User: The target is ferredoxin: MSVKLQPNMMQNAYDIKICEDYWAYDNESYYIAHVETVCEKYKISPQLLFETIGECFAYLDDVRCEYCGYVCPLQIPADIPYMRSKDSWCCEVCEHAVWREHNHR

The starting binder is: MSPSEEERRQEAANEGRQEGAADIWAFGVLFVSNGGDVEEGRRRAEEILREYARNLPPEVAESLKRFLDMVFDELAERAAAQ

Computed backbone of the complex, before any changes:
Amino acid sequence: MSVKLQPNMMQNAYDIKICEDYWAYDNESYYIAHVETVCEKYKISPQLLFETIGECFAYLDDVRCEYCGYVCPLQIPADIPYMRSKDSWCCEVCEHAVWREHNHR
Amino acid sequence: MSPSEEERRQEAANEGRQEGAADIWAFGVLFVSNGGDVEEGRRRAEEILREYARNLPPEVAESLKRFLDMVFDELAERAAAQ
């Protein structure tokens, strides 16, 4: 039940550690305090934190699109319990394809 | 939509998501830290979200809305505890 990370090629080991600590958030404590803790540990601003984590692709590989099997991308840690509560999920690409098919008359 | 148009759309969505999350967090924390009312802050942050959402896929806008609510619910909890 772990978040998988795919860092950007330009991210170094330091950036990767920031991303790992950010995504280690347990969804039980206060998120704002978690962000502040990571920022203090690495001596970075919240803006730089969000830039850093945004370059790292975070996903679940045990939640898959029902149509194409694509892994479940995560934007925020709260997405983890949210996506795991669903019986099924359709990714953005497949949603667009289905929408186009319905409107192609 | 061509594959290259879809790629550009995905890149813009990713950039908008990152910028939106950073702006909402920074605004909310700063506004309330300076004595702002939490629910007034939420309304203003929703205006920020609407600006980002005009150019984002609905799924991304919904994720930013969940993020916004998470931040302001926590700010409301802190305010009530004081």
């Amino acid at each position: 039940m772990s978040v998988k990370l795919q860092p950007n090629m330009m991210q170094n080991a330091y950036d990767i550690k920031i991303c790992e600590d950010y995504w280690a958030y347990d969804n039980e404590s206060y998120y704002i305090a978690h962000v502040e803790t990571v920022c203090e540990k690495y001596k970075i601003s919240p803006q730089l934190l969000f830039e850093t984590i945004g370059e790292c692709f975070a996903y679940l590989d045990d939640v898959r699109c029902e149509y194409c099997g694509y892994v479940c991308p995560l934007q925020i840690p709260a997405d983890i319990p949210y996506m795991r509560s669903k019986d099924s999920w359709c990714c953005e690409v497949c949603e667009h394809a289905v929408w186009r098919e319905h409107n192609h008359r | 939509m061509s594959p290259s148009e879809e790629e550009r759309r995905q890149e813009a969505a990713n950039e908008g998501r990152q910028e939106g999350a950073a702006d909402i967090w920074a605004f909310g924390v700063l506004f309330v830290s300076n004595g702002g009312d939490v629910e007034e802050g939420r309304r203003r942050a929703e205006e920020i979200l609407r600006e980002y959402a005009r150019n984002l896929p609905p799924e991304v806008a919904e994720s930013l809305k969940r993020f916004l609510d998470m931040v302001f619910d926590e700010l409301a909890e802190r305010a009530a505890a004081q």

All structures, and all verdicts on whether a mutation strengthens, weakens or maintains binding, come from computation rather than measurement.

What does L75→R do in the binder's third helix, where leucine rests against target I32?

Advisor: It is predicted to impair binding. No reliable pose emerges, but a charged side chain probably suits the nonpolar I32 poorly.

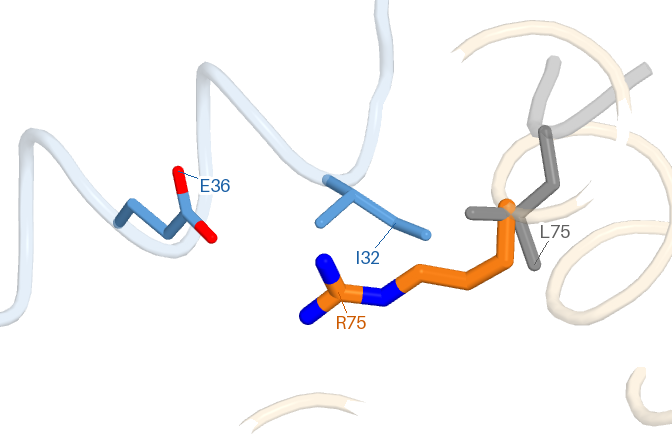
L75→R beside target I32 and E36, with the old side chain gray, the new one orange and target residues blue. In every panel, a dashed line is a polar contact in that particular model; the text follows the consensus of the predictions, so the two can differ.

User: Back on the starting binder, what about A22→K, R66→K, F67→N and E77→V? On the target, A22 touches F50, R66 pairs with D79 and touches Y82, F67 meets Y31 and I76, and E77 hydrogen-bonds to Y30.

Advisor: Predicted affinity is lower, and the new contacts are uncertain. Putting polar groups against hydrophobic surface may be costly, though no single mutation can be blamed.

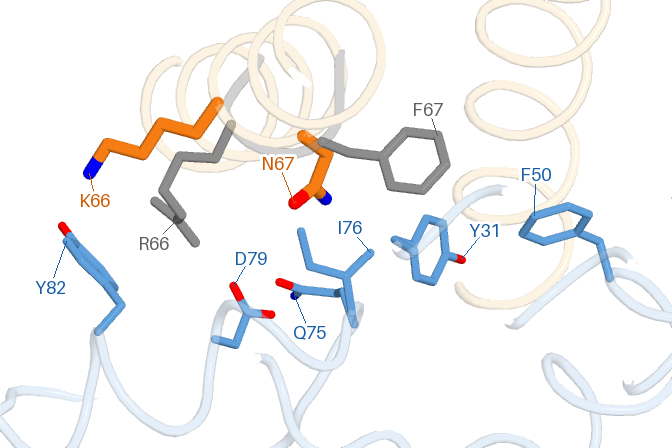
F67→N and R66→K laid onto the earlier pose, near target Y31, I76, D79 and Y82.

User: And A21→S, V29→S, L75→F and R78→L? A21 has no steady partner, V29 grazes target I32, and L75 and R78 lie against it.

Advisor: The predicted effect is negative. Without a dependable pose, a disturbed fit around I32 is only a guess.

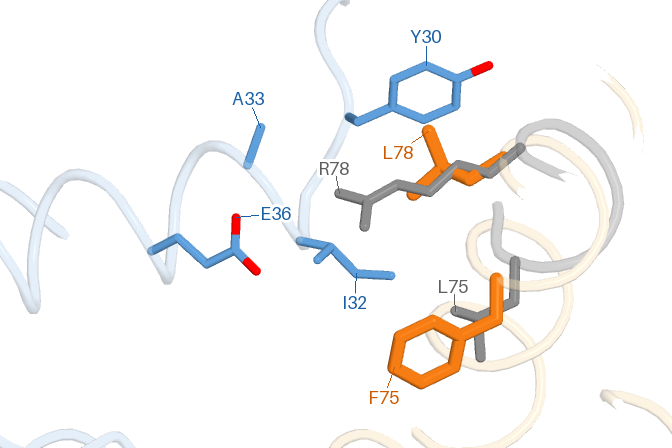
R78→L and L75→F near target Y30, I32 and E36.

User: What about E77→R alone, replacing the glutamate that touches and hydrogen-bonds to target Y30?

Advisor: It is expected to hurt. Its placement is unresolved, but the longer, positive side chain may be unwelcome here.

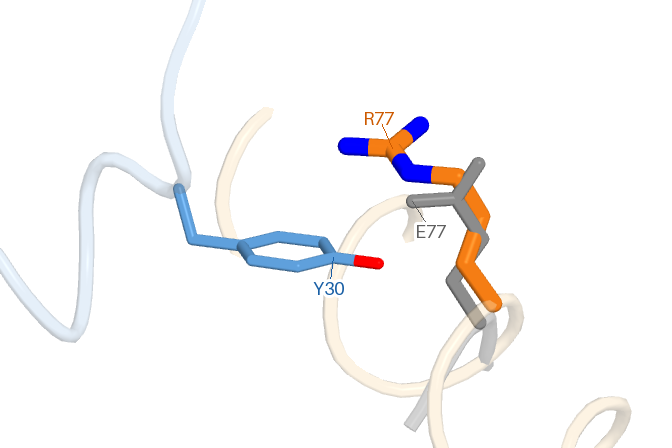
E77→R laid onto the earlier pose, beside target Y30.

User: Suppose that partner of target Y30 shrinks instead, E77→A, alongside R44→Q in helix 2, which has no steady contact?

Advisor: Predicted affinity is about the same, so the starting binder remains the running best. The pose is uncertain, but the bond to Y30 seems dispensable.

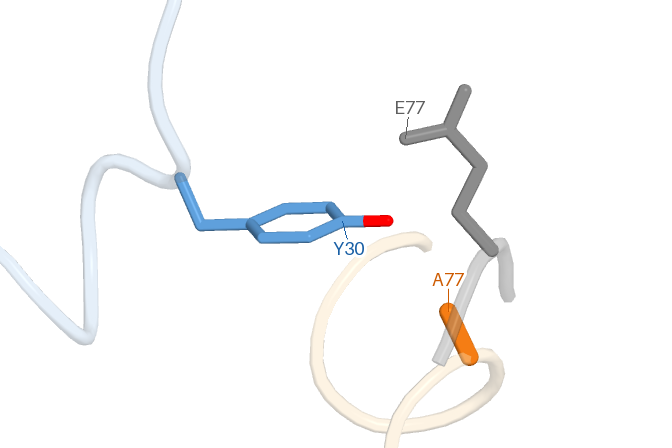
E77→A beside target Y30.

User: How do E59→H, R66→K, E74→L and R78→M fare? E59 lies near target E92 and E95, R66 pairs with target D79, and R78 touches target I32. E74 sits against target Y30 and Y31, hydrogen-bonding to the backbone of Y31 and I32.

Advisor: This mutant is predicted to impair binding and has no trustworthy pose. Leucine cannot make glutamate's hydrogen bonds, which may contribute.

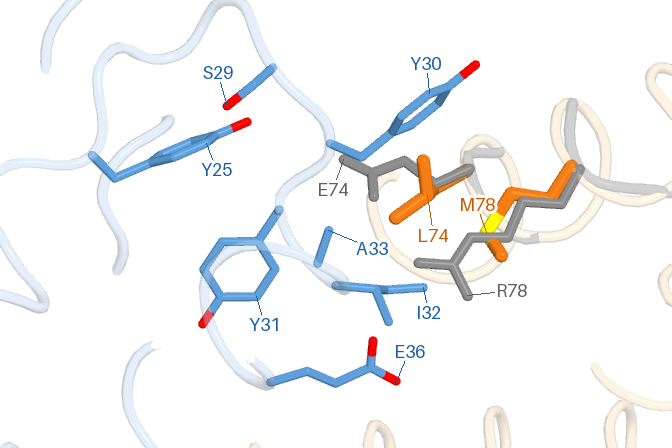
E74→L and R78→M laid onto the earlier pose, near target Y30, Y31 and I32.

User: What if R66→W and E74→K replace the partners of target D79 and that backbone?

Advisor: The predicted effect is negative. The geometry is unclear, but tryptophan cannot form a salt bridge and lysine cannot accept hydrogen bonds, so either could matter.

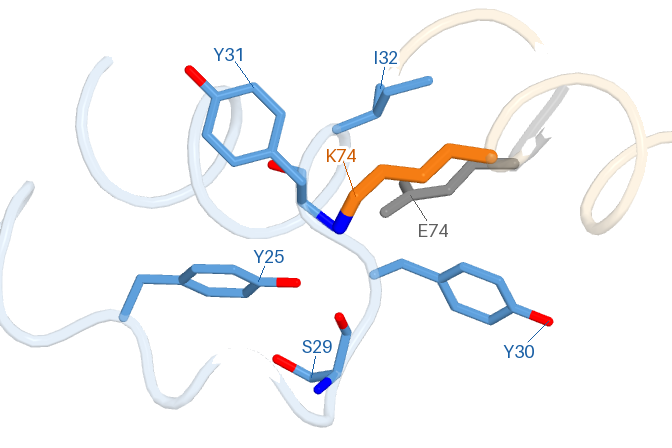
E74→K laid onto the earlier pose, near target Y30, Y31 and I32.

User: And E74→I at that backbone contact, with S63→T, where serine skims target Q75, I76 and D79?

Advisor: The pair is expected to hurt. No clear pose results, though lost backbone hydrogen bonds are again a plausible cause.

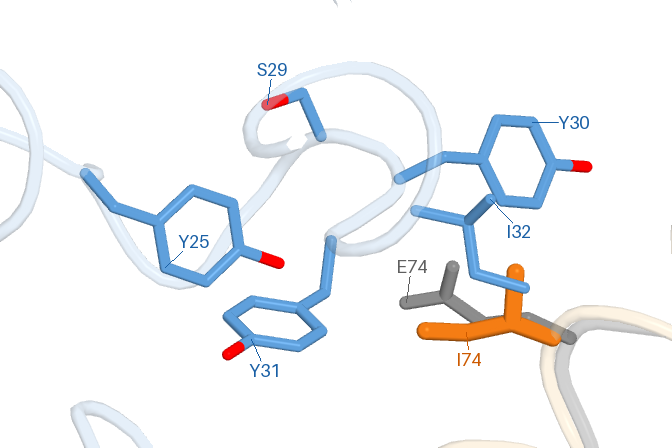
E74→I laid onto the earlier pose, near target Y30, Y31 and I32.

User: In helix 1, E6 brushes target V93 and H96, while E15 has no steady partner. What do E6→R and E15→R do?

Advisor: Predicted affinity is higher, and this mutant becomes the running best. R6 lies against target Y70 and V93, and R15 forms a salt bridge with target E55. Binder M1, Q10 and N14 gain contacts with target V93, F57 and G54 respectively, while binder Q18 loses its hydrogen bond to G54. Positive charge probably suits this acidic surface, though the two mutations are not separated.

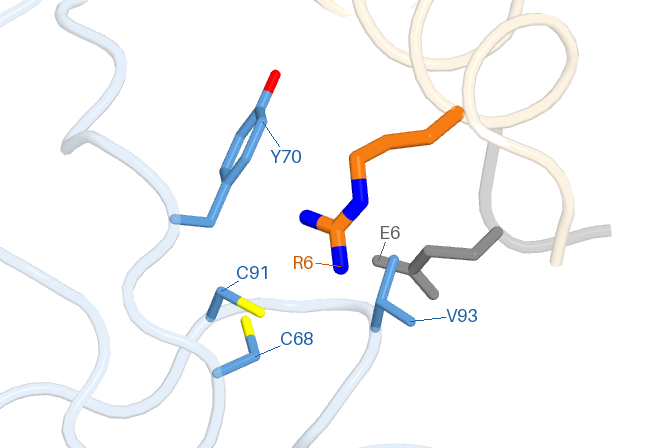
E6→R near target Y70 and V93, with the old binder laid onto the new pose.

User: Keeping those arginines, what about W25→Y, S63→L, R66→V and E74→I? W25 nestles among target Y31, I32, V35, P46 and F50. S63 and R66 bond to target D79, and E74 holds the target backbone.

Advisor: The predicted effect is strongly negative. Contacts cannot be assigned, but stripping polar partners from both D79 and the backbone could explain it.

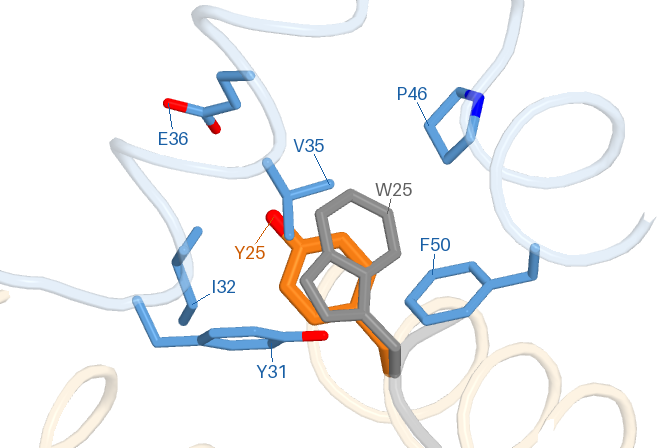
W25→Y laid onto the earlier pose, among target Y31, V35, P46 and F50.

User: And N14→L, V60→N, F67→R and E74→K? N14 bonds to the target backbone at G54 and C56, and E74 at Y31 and I32. V60 grazes target Q75, and F67 meets target Y31, F50 and I76.

Advisor: Predicted affinity is far lower, with no settled pose. Lost hydrogen bonds and a charge in a hydrophobic patch are both plausible causes.

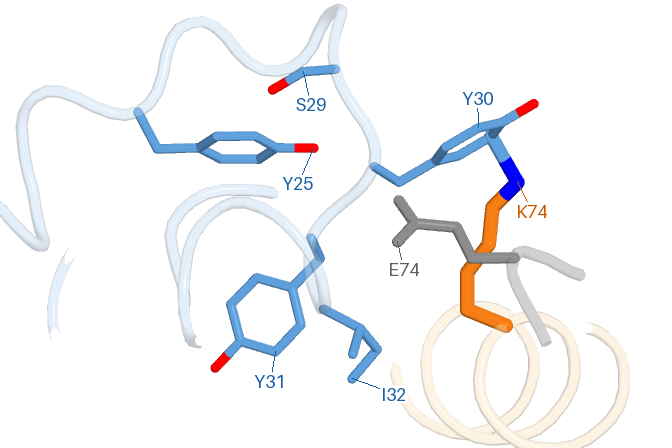
E74→K near target Y30, Y31 and I32.

User: What about V60→S alone, given valine's marginal contact with target Q75?

Advisor: It is predicted to improve binding greatly and joins the running best. Serine has no steady partner here, although binder E59 gains a hydrogen bond to target W89. The contacts do not explain so large a gain.

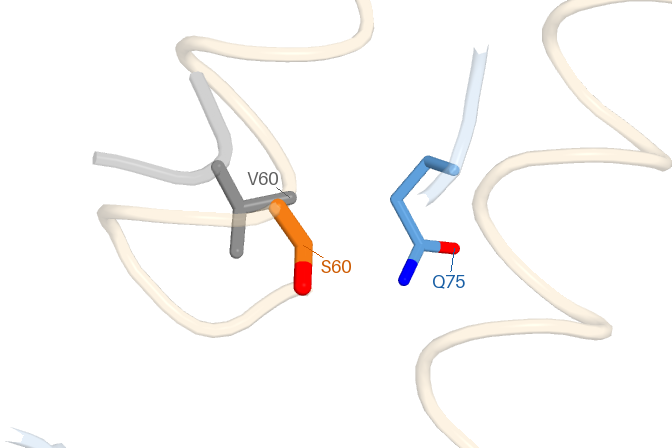
V60→S beside target Q75.

User: What happens with E74→A and E77→A, whose glutamates bond to the target's Y31–I32 backbone and Y30 respectively?

Advisor: They are expected to hurt badly, and the pose is unresolved. Since E77→A appears tolerated in another mutant, E74 is probably the important loss.

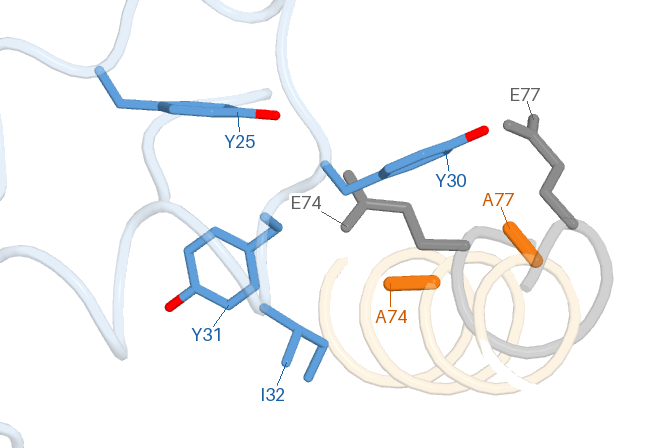
E74→A and E77→A near target Y30, Y31 and I32.

User: And E59→T with S63→T? E59 bonds to target W89 near E95, while S63 touches target Q75 and bonds to D79.

Advisor: Predicted affinity is lower. T59 hydrogen-bonds to target E95, but T63 retains only the Q75 contact, and binder R78 leaves target I32. Losing the D79 bond may outweigh the gain.

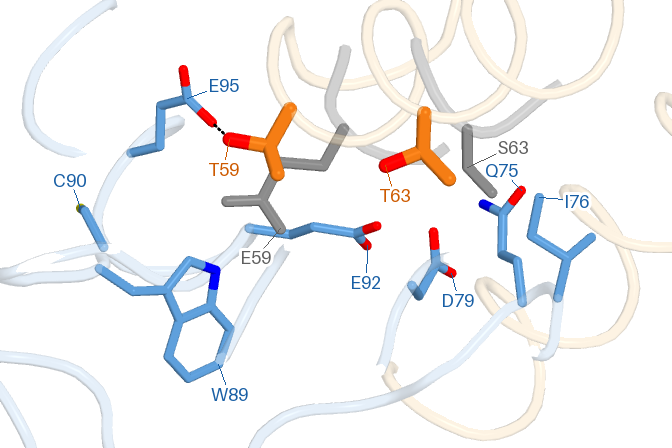
E59→T and S63→T near target Q75, D79, W89 and E95.

User: How about Q10→L, R17→V, W25→Y and R50→E? Q10 touches target F57 and P73, R17 bonds to target Q75, W25 fills the patch around target Y31 and F50, and R50 has no steady contact.

Advisor: The predicted effect is strongly positive, so all four enter the running best. L10 additionally reaches target Y70, V17 touches Q75 without the hydrogen bond, Y25 keeps tryptophan's partners, and E50 stays unengaged. Binder E59 loses both its bond to target W89 and its closeness to the like-charged E95, and binder R78 leaves target I32. Leucine plausibly suits its ring-lined site, but no mutation is isolated.

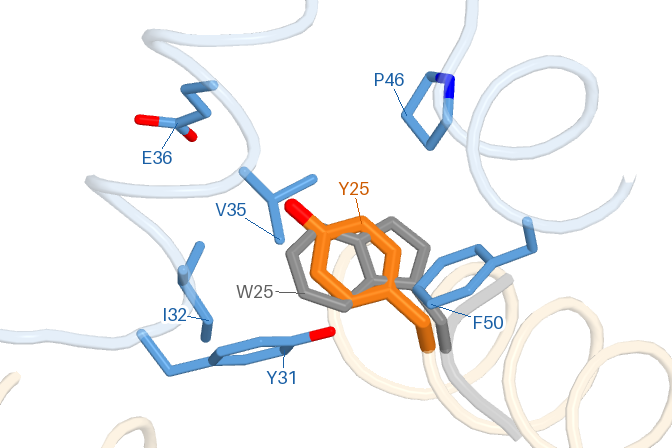
W25→Y among target Y31, I32, V35, P46 and F50.

User: From there, what of Q18→N, Y25→L, Y52→I and E77→A? Q18 touches target F50, I53 and G54 and bonds to Q75's backbone. Y25 fills its hydrophobic patch, Y52 has no steady partner, and E77 bonds to target Y30.

Advisor: Predicted affinity is essentially unchanged, and the running best stays. N18 and A77 lack the old hydrogen bonds, L25 reaches only target I32 and F50, and I52 remains unengaged. New packing of binder M1 with target E92 and binder N14 with target G54 may compensate.

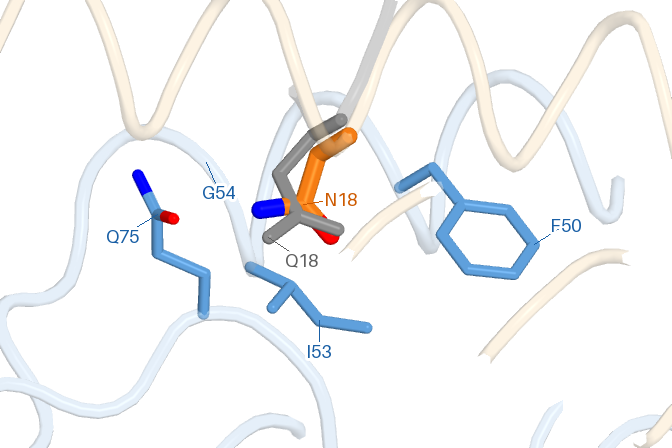
Q18→N near target F50, I53, G54 and Q75.

User: And N14→T, R15→V, S63→K and E77→V? The old residues bond, in order, to the target's backbone at I53, G54 and C56, to E55, to D79 and to Y30.

Advisor: This mutant is predicted to impair binding. The binder shifts: T14 and K63 bond to target Q75, K63 and V77 merely touch their old partners, and V15 disengages. Binder R78 gains a salt bridge to target E36, while binder F67 leaves target F50. The new contacts apparently fail to repay the lost ones.

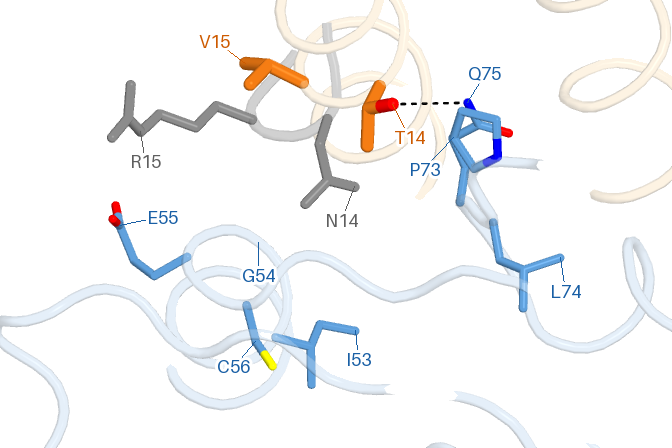
N14→T and R15→V near target G54, E55, C56 and Q75.

User: What about L10→I and E59→S? L10 contacts target F57, Y70 and P73, and E59 sits near the like-charged target E92.

Advisor: The pair is expected to help and joins the running best. I10 keeps the same partners, and S59 brushes target Q75. Binder N14 settles against target G54, and binder S63 adds a bond to Q75. Relief of charge repulsion may contribute, as may isoleucine's shape.

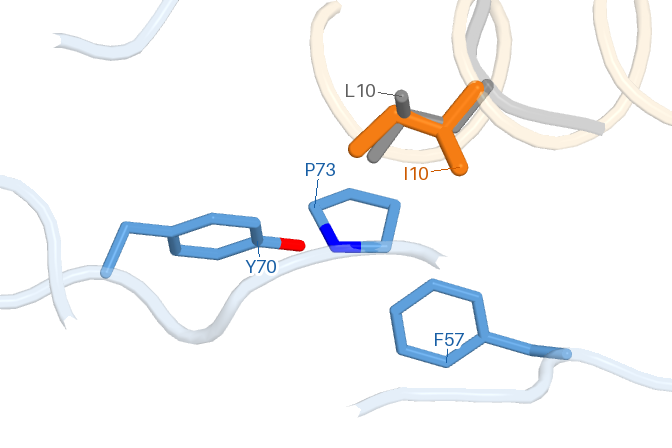
L10→I among target F57, Y70 and P73.

User: Which design is best overall, and what does this target want?

Advisor: The best carries E6→R, Q10→I, E15→R, R17→V, W25→Y, R50→E, E59→S and V60→S, with predicted affinity far above the start: MSPSERERRIEAANRGVQEGAADIYAFGVLFVSNGGDVEEGRRRAEEILEEYARNLPPSSAESLKRFLDMVFDELAERAAAQ

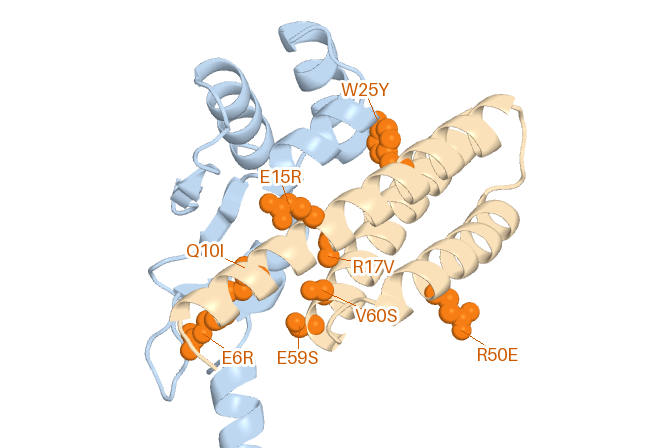
The final complex, with the target pale blue, the binder pale orange and side chains that differ from the start as orange spheres.

On binder helix 1, the predictions favor arginines at 6 and 15, against target Y70 and V93 and paired with target E55 respectively. They favor a branched hydrophobic residue at 10 beside target F57, asparagine at 14 for the target backbone, and an aromatic ring at 25 between target Y31 and F50, though leucine there is tolerated in one combination.

On helix 3, they favor serines at 59, 60 and 63, arginine at 66 for target D79, hydrophobic F67 and L75 against target Y31 and I32, and glutamate at 74 for the backbone there. Position 77 appears to tolerate alanine but not arginine.

They disfavor replacing binder E74, removing the partners of target D79, and putting charge at binder positions 67 or 75. Most of these preferences are inferred from combined mutations, since only L75→R, E77→R and V60→S are assessed alone.